# Designing a minibinder against a bacterial peroxiredoxin

A cysteine at the start of a helix is the landmark of this site, flanked by a proline, threonines and an arginine. It belongs to a bacterial thioredoxin-dependent peroxiredoxin, an enzyme that reduces peroxides. Every structure and binding outcome here comes from computation, with nothing measured in the lab.

The target sequence: MNVNDKAPDFTLQDENGKELSLKDLRGKTVVLYFYPRADTPGCTIEACEFRDTYKKIQKTGVVLLGISPDTPKAQKRFADKFSLPFTLLADAEKKVAEAFGVMKEKNMYGKKVIGVARTTFVIGPDGRLQHIFEKVKPEGHAEEVLAYLKESAKGAA

The starting design, an 86-residue minibinder: SFADDMKYLIRILQEYGPRAAVRAARRVVRRVRRALRRRGSEEIAYRLYYVRKVYRKMRRVYRRVKDREKAKSEILDLLVQALADE

Folding the sequences together gives this model.
């Protein structure tokens, strides 16, 4: 996926089992961050930093969505445990991760492991990719995204 | 770090087998708990929480799966997946 590509459309259940389609968010900038698995230490750090930065991110006018191959119930438990105030999408079949090109395969200790690469997409109001954060490290990422959103707002004004 | 803990447990599993790995995981839990008491950080708390989850899963496999090689393979799956998810 490259900047200015049309983001793949999708419909997924959120943590409450309600459907969300990306196409219904036209007119809004969407921050879609992929993480490998709910409730792991890295994913928890990332989600909690987004939680702690959330009000500032909201003030930029964006919709913040987390996405991982967890079930809706697993996402709900994760959100409740850490009081996450943003939507978590359940990509249990990994089809959206594949469409966004964020699946990775590694051989580790004689085992073939396939997982989601930690990646964040900024999707503009027209549904096109404005920015991609690749090889994301959990620590500091929410502030990194906020800094980007603030700089983008200055340019748009 | 959590990743270092998982790598350590994989080494113990491969060198000494599933029982030794379960015992080592219990020791890692205690070590991380002591570190949390001394330093009191959110990062160490998240690490403790998840190391305890991994330990419980390893113990469950060890108790349920009697074939030593099968238990070793299933515990390796758990540890490798936990490491890959970081």
């Amino acid at each position: 996926m490259n900047v200015n590509d049309k983001a793949p459309d999708f419909t997924l259940q959120d943590e409450n089992g309600k459907e969300l389609s990306l196409k219904d968010l036209r007119g809004k900038t969407v921050v879609l961050y992929f993480y490998p698995r709910a409730d792991t230490p890295g994913c928890t750090i990332e989600a909690c930093e987004f939680r702690d930065t959330y009000k500032k991110i909201q003030k930029t006018g964006v919709v913040l969505l987390g996405i991982s191959p967890d079930t809706p119930k697993a996402q709900k438990r994760f959100a409740d445990k850490f009081s996450l105030p943003f939507t978590l999408l359940a990509d249990a079949e990994k089809k959206v991760a594949e469409a966004f090109g964020v699946m990775k395969e590694k051989n580790m200790y004689g085992k073939k492991v396939i997982g989601v690469a930690r990646t964040t997409f900024v999707i503009g109001p027209d549904g096109r990719l404005q920015h991609i954060f690749e090889k994301v490290k959990p620590e500091g990422h929410a502030e990194e995204v906020l800094a980007y959103l603030k700089e983008s707002a200055k340019g748009a004004a | 770090s959590f990743a270092d803990d998982m790598k350590y447990l994989i080494r113990i599993l491969q060198e000494y087998g599933p029982r030794a790995a379960v015992r080592a995981a219990r020791r890692v839990v205690r070590r991380v708990r002591r570190a949390l008491r001394r330093r009191g950080s959110e990062e160490i708390a998240y690490r403790l929480y998840y190391v305890r989850k991994v330990y419980r899963k390893m113990r469950r496999v060890y108790r349920r799966v009697k074939d030593r090689e099968k238990a070793k393979s299933e515990i390796l799956d758990l540890l490798v997946q936990a490491l890959a998810d970081e």

The binder's third helix lies against the target stretch from Asp39 to Ile45, which includes that cysteine, Cys43. Its fourth helix meets target Met108, Tyr109 and Lys111, and its tail reaches target Gly42 and Arg118. Each variant is made from the running best, initially the starting design, and its mutations are kept only if it comes out ahead.

Variant 1. I10H and L76M together are predicted to be tolerated, leaving the running best unchanged. In the first helix, histidine rests against target Tyr109 as isoleucine did, while in the fourth, methionine only grazes the target Lys111 that leucine lay against. Elsewhere, binder Tyr50 gains hydrogen bonds to target Asp39 and Thr44, and binder Ser73 loses its bond to Lys111. These shifts may cancel out.

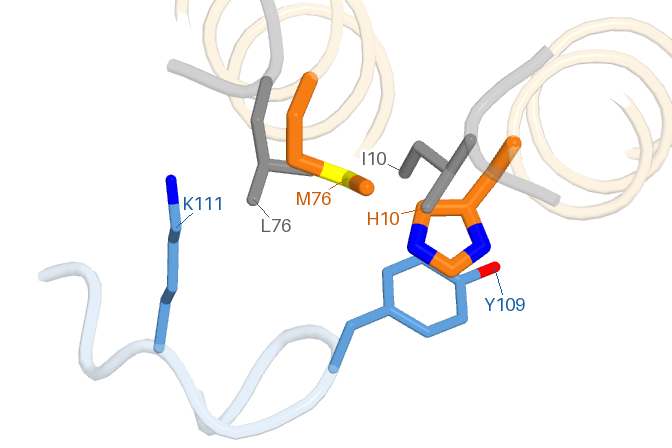
I10H and L76M beside target Tyr109 and Lys111, with old side chains in gray, new ones in orange and target residues in blue. Dashes in these pictures mark polar contacts in a single prediction; the text counts only contacts that most of the models share.

Variant 2. E86I, at the binder's last residue, comes out about level in the prediction. Glutamate touched target Pro41 and hydrogen-bonded to the backbone of target Gly42. Isoleucine does neither, but keeps the main-chain bond to target Arg118. New hydrogen bonds from binder Tyr50 to target Asp39 and Thr44 may offset the loss.

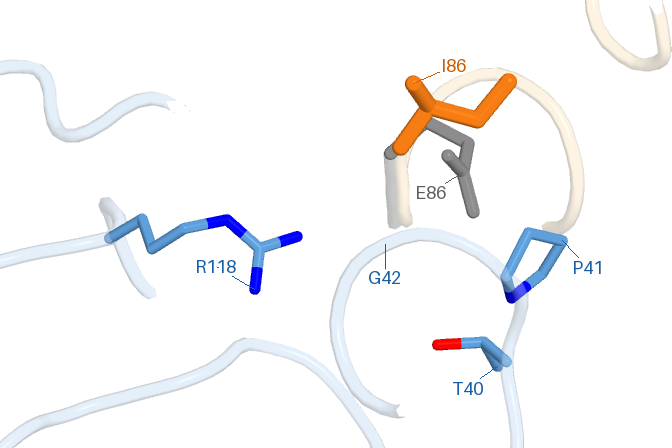
E86I with target Thr40, Pro41, Gly42 and Arg118.

Variant 3. L83W, in the fourth helix, is predicted to be damaging. Tryptophan keeps leucine's contact with target Met108 and extends to target Tyr109, but binder Val80 loses touch with that same tyrosine. The large ring may be taking a neighbor's place without improving the fit.

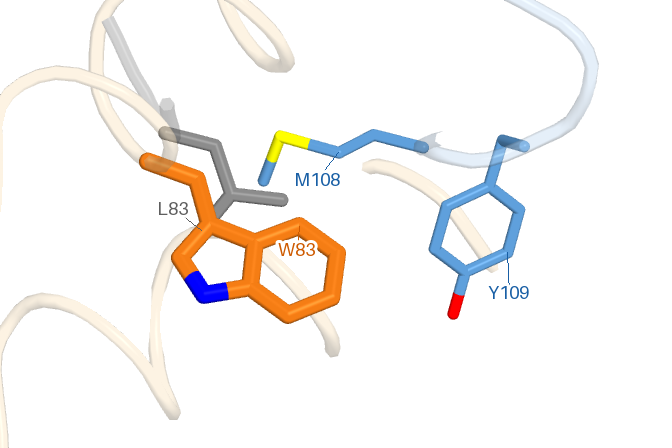
L83W next to target Met108 and Tyr109.

Variant 4. Y46N and Y50H, both in the third helix, come out ahead in the prediction and are carried forward. Binder Tyr46 lay across target Thr44, Ile45 and Phe82, whereas asparagine touches only Thr44. Binder His50 keeps tyrosine's contacts with target Asp39, Thr40 and Pro41 and adds a hydrogen bond to the Asp39 backbone. Binder Glu42 also gains a salt bridge with target Arg51. Smaller polar side chains may let the helix settle better, though neither mutation can be credited alone.

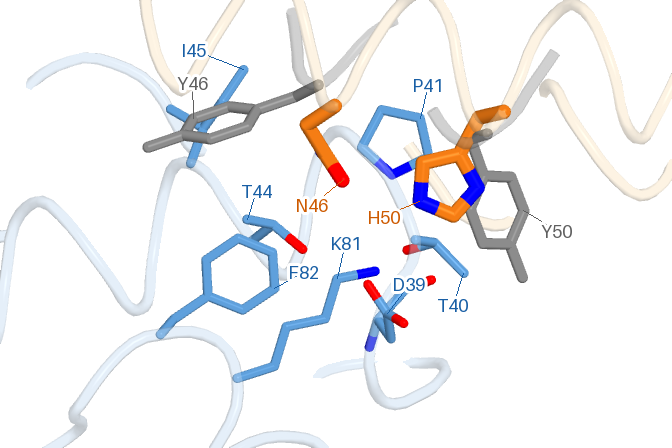
Y46N and Y50H among target Asp39, Pro41, Thr44, Ile45 and Phe82.

Variant 5. With E42R, the design is less likely to bind, by the model. Reversing this third-helix charge replaces the salt bridge to target Arg51 with two positive groups close together. The new arginine does pair with target Asp52, but that apparently fails to make up for the repulsion. Binder His50 also loses its bond to the target Asp39 backbone.

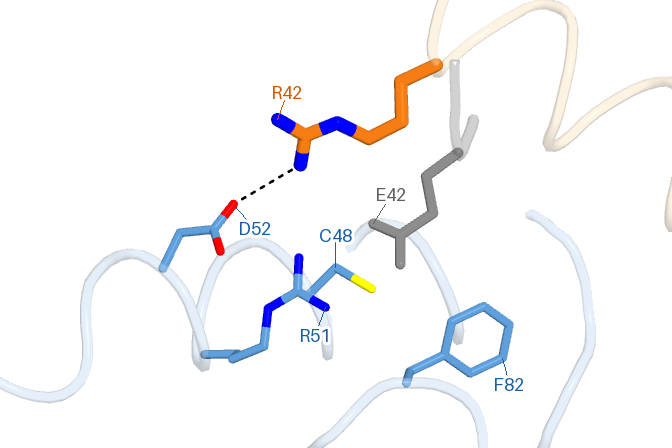
E42R near target Arg51 and Asp52.

Variant 6. E86K falls behind the running best in the prediction. The binder's tail still bonds to target Gly42 and Arg118, but only through its main chain, and it no longer touches target Pro41. The salt bridge from binder Glu42 to target Arg51 disappears too. A positive side chain is plausibly a poor match beside an arginine and the partially positive start of a helix.

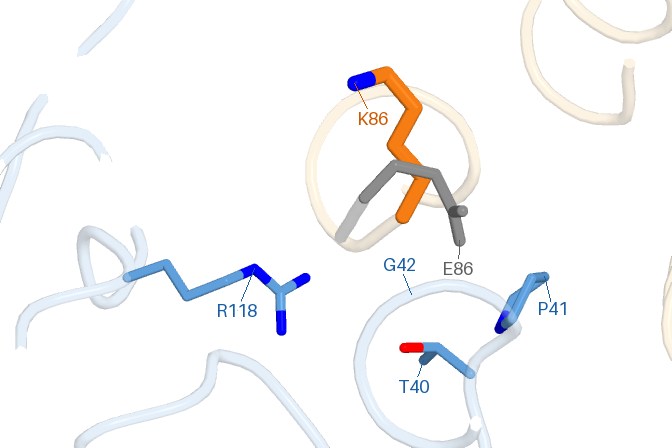
E86K with target Pro41, Gly42 and Arg118.

Variant 7. E86S is predicted to be damaging. Serine retains the main-chain bond to target Arg118 but gives up glutamate's contacts with target Pro41 and Gly42, perhaps because it is too short. Isoleucine lost the same contacts without penalty in the starting design, so the surroundings probably matter. Here, binder His50 also loses its bond to the target Asp39 backbone.

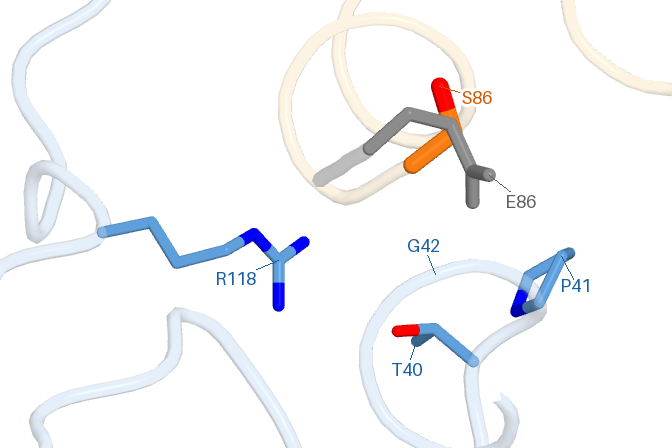
E86S beside target Pro41, Gly42 and Arg118.

Variant 8. E86N is predicted to be advantageous and joins the running best. Asparagine gives up the contact with target Pro41 but preserves both the side-chain bond to the target Gly42 backbone and the main-chain bond to target Arg118. Meanwhile, binder Asn46 gains hydrogen bonds to target Thr44, Lys81 and the Asp39 backbone. A compact amide may anchor the tail while letting the third helix sit more favorably.

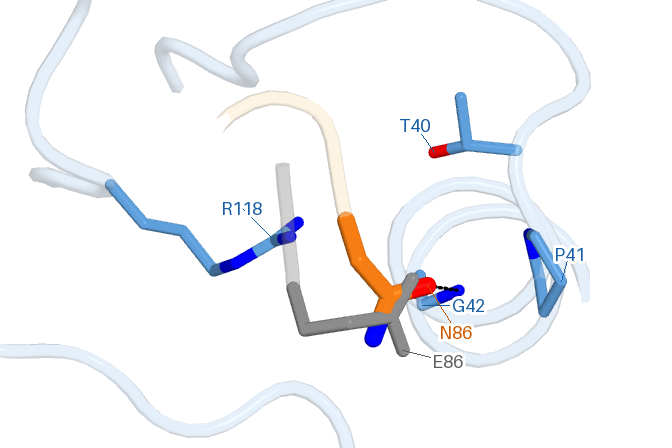
E86N with target Thr40, Pro41, Gly42 and Arg118.

Variant 9. F2I and D77N together come out far behind in the prediction. In the first helix, isoleucine still touches target Pro41, though without phenylalanine's flat ring. In the fourth, asparagine stays against target Lys111 but cannot form aspartate's salt bridge. Losing that charge pair is a plausible cause, but its effect cannot be separated from the loss of the ring.

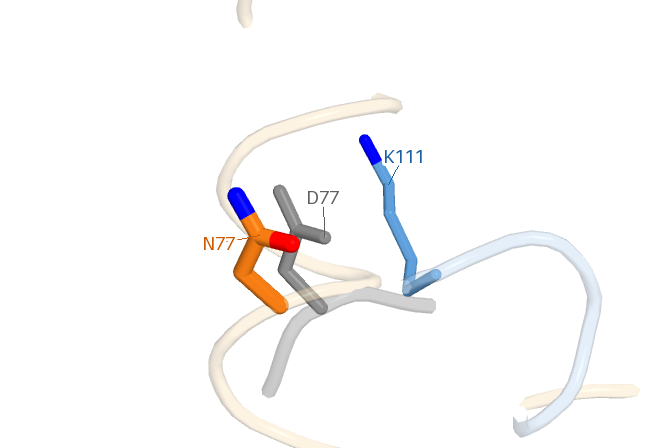
D77N beside target Lys111.

Variant 10. E43L makes the design more likely to bind, by the model, and is kept. This third-helix position trades glutamate's contact with target Ile45 for leucine's contact with target Cys48, and no other contacts change. Both target side chains are largely nonpolar, so leucine probably suits the patch better than a charged group that prefers water.

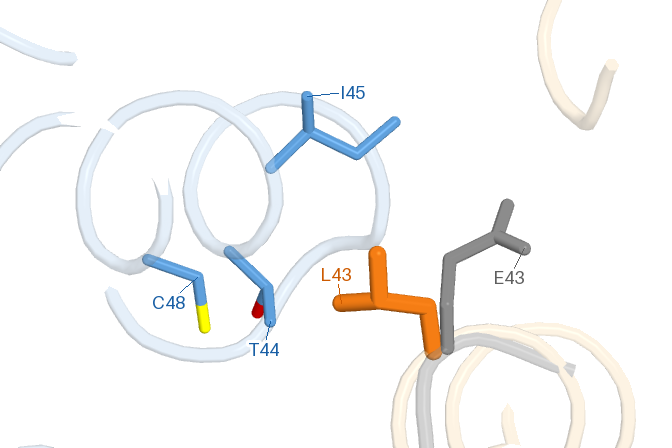
E43L near target Thr44, Ile45 and Cys48.

Variant 11. L83W combined with N86Y is predicted to be severely damaging. Tryptophan again reaches target Tyr109 as binder Val80 loses it. Tyrosine lies against target Pro41, Gly42 and Pro138 and hydrogen-bonds to target Glu139, while main-chain bonds replace asparagine's side-chain bond to Gly42. These richer contacts do not explain the drop. L83W was already unfavorable alone, so the tyrosine's share is uncertain.

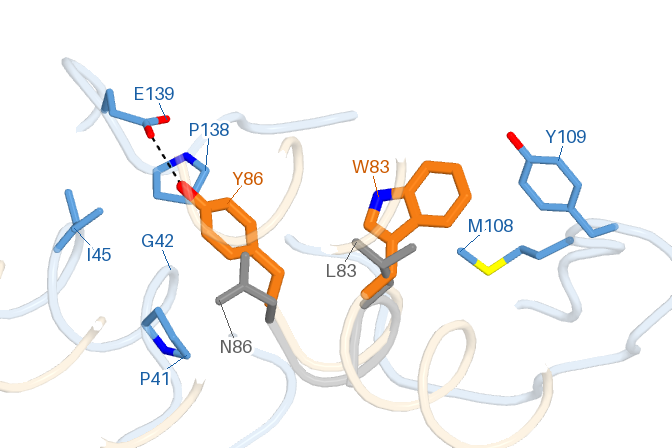
N86Y and L83W with target Pro41, Gly42, Met108, Tyr109, Pro138 and Glu139.

Variant 12. L76Q makes little difference to the prediction and is not kept. Like leucine, glutamine lies along target Lys111 from the fourth helix, and its amide adds a hydrogen bond to the target Tyr109 backbone. Such a bond may do little more than replace one made with water.

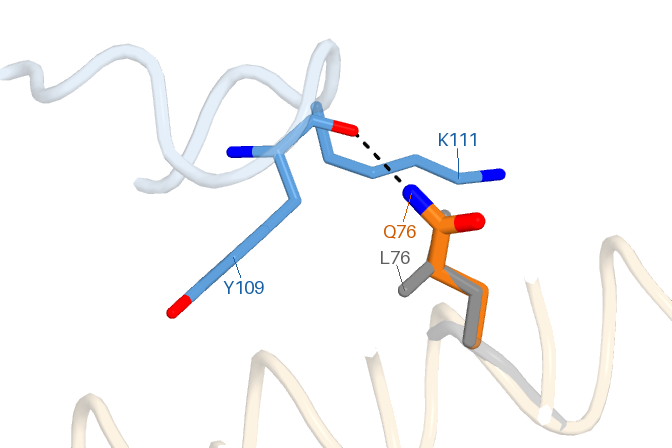
L76Q next to target Tyr109 and Lys111.

Variant 13. H50N and A84E are predicted to be tolerated as a pair, so the running best stands. Asparagine keeps the bond to the target Asp39 backbone and the contact with target Pro41, but loses histidine's other contacts with Asp39 and Thr40. In the fourth helix, where alanine hardly reached the target, glutamate forms a salt bridge with target Lys106 and touches Val113 and Gly115. The exchange brings no net gain.

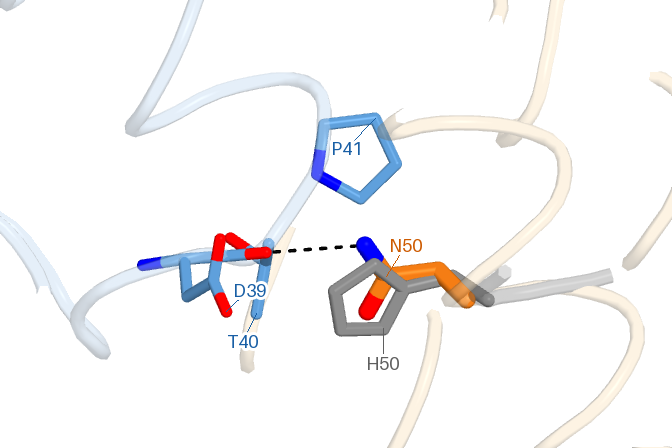
H50N beside target Asp39, Thr40 and Pro41.

Variant 14. L43W leaves the design less likely to bind, by the model. Tryptophan touches target Cys48 just as leucine does, so the contacts offer no explanation. Together with the glutamate result, it suggests that this spot suits a nonpolar side chain of moderate size.

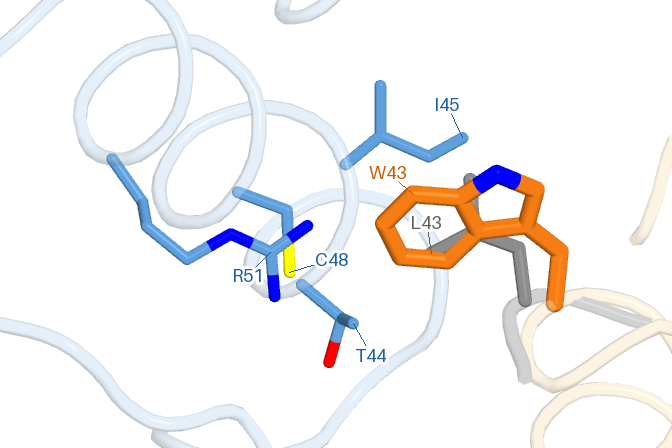
L43W among target Thr44, Ile45, Cys48 and Arg51.

Variant 15. V80E and Q81D, neighbors in the fourth helix, come out behind in the prediction. Glutamate keeps valine's contacts with target Met108 and Tyr109 and bonds to the Tyr109 backbone, but leaves target Lys111. Aspartate pairs with that lysine, whereas glutamine only brushed target Val113. However, binder Ser73 and Leu76 both lose Lys111, and binder Leu83 loses Met108. The added charges may disrupt more than they contribute.

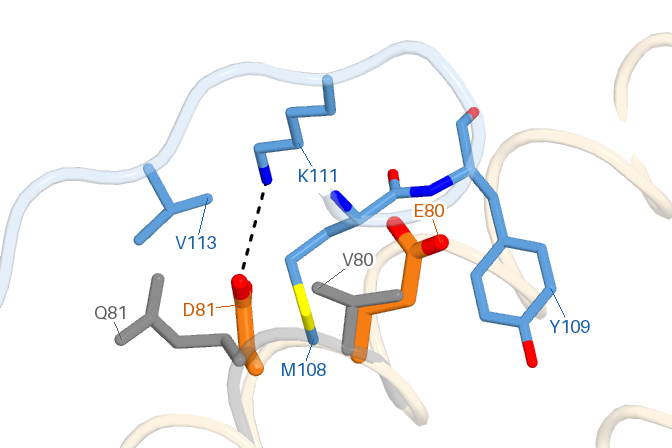
V80E and Q81D with target Met108, Tyr109, Lys111 and Val113.

Variant 16. H50N on its own is predicted to be neutral, and histidine stays. Asparagine again holds the target Asp39 backbone and Pro41 while dropping the bond to the Asp39 side chain and the packing against Asp39 and Thr40. Those extra contacts seem dispensable, and the result implies that A84E added little in variant 13.

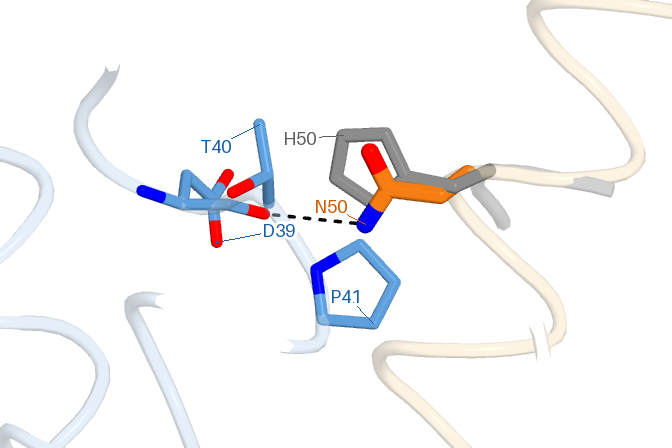
H50N with target Asp39, Thr40 and Pro41.

Variant 17. D85Q, at the end of the fourth helix, comes out about even in the prediction and is not adopted. Aspartate's salt bridge with target Arg37 becomes a hydrogen bond, while the packing against Arg37 and the main-chain bond to target Thr40 remain. A neutral polar partner appears sufficient for this arginine.

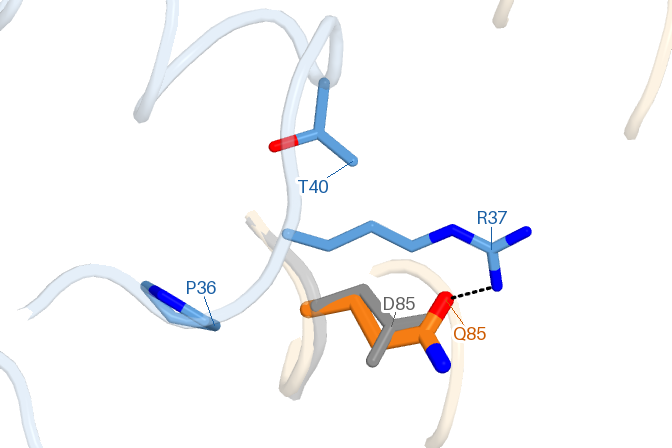
D85Q near target Pro36, Arg37 and Thr40.

The overall best design is variant 10, which carries E43L, Y46N, Y50H and E86N. It comes out far ahead of the start in the prediction, and its interface is modelled with confidence.

Its sequence: SFADDMKYLIRILQEYGPRAAVRAARRVVRRVRRALRRRGSELIANRLYHVRKVYRKMRRVYRRVKDREKAKSEILDLLVQALADN

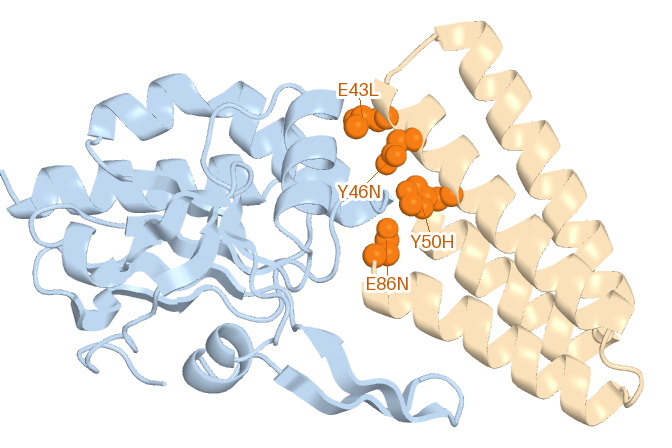
The whole final complex, with the target in pale blue, the binder in pale orange and side chains that differ from the start as orange spheres.

Along the binder's third helix, the predictions favor an acid at position 42 facing target Arg51 and a medium-sized nonpolar residue at 43 against target Cys48. They also favor compact polar residues at 46 and 50, judged as a pair, that hydrogen-bond to target Thr44 and Asp39. Either histidine or asparagine serves at 50. At the tail, asparagine is the preferred residue of those tried at 86, holding target Gly42 with its side chain and Arg118 with its main chain, while aspartate or glutamine at 85 can partner target Arg37.

On the fourth helix, the predictions favor keeping binder Val80 and Leu83 against target Met108 and its neighbors. Binder Asp77, paired with target Lys111, and first-helix Phe2, resting on target Pro41, are also best retained, since changing them together is predicted to be very costly. The changes to avoid, by the model, are arginine at 42, lysine or serine at 86, tryptophan at 43 or 83, and paired acids at 80 and 81, even where they create new contacts.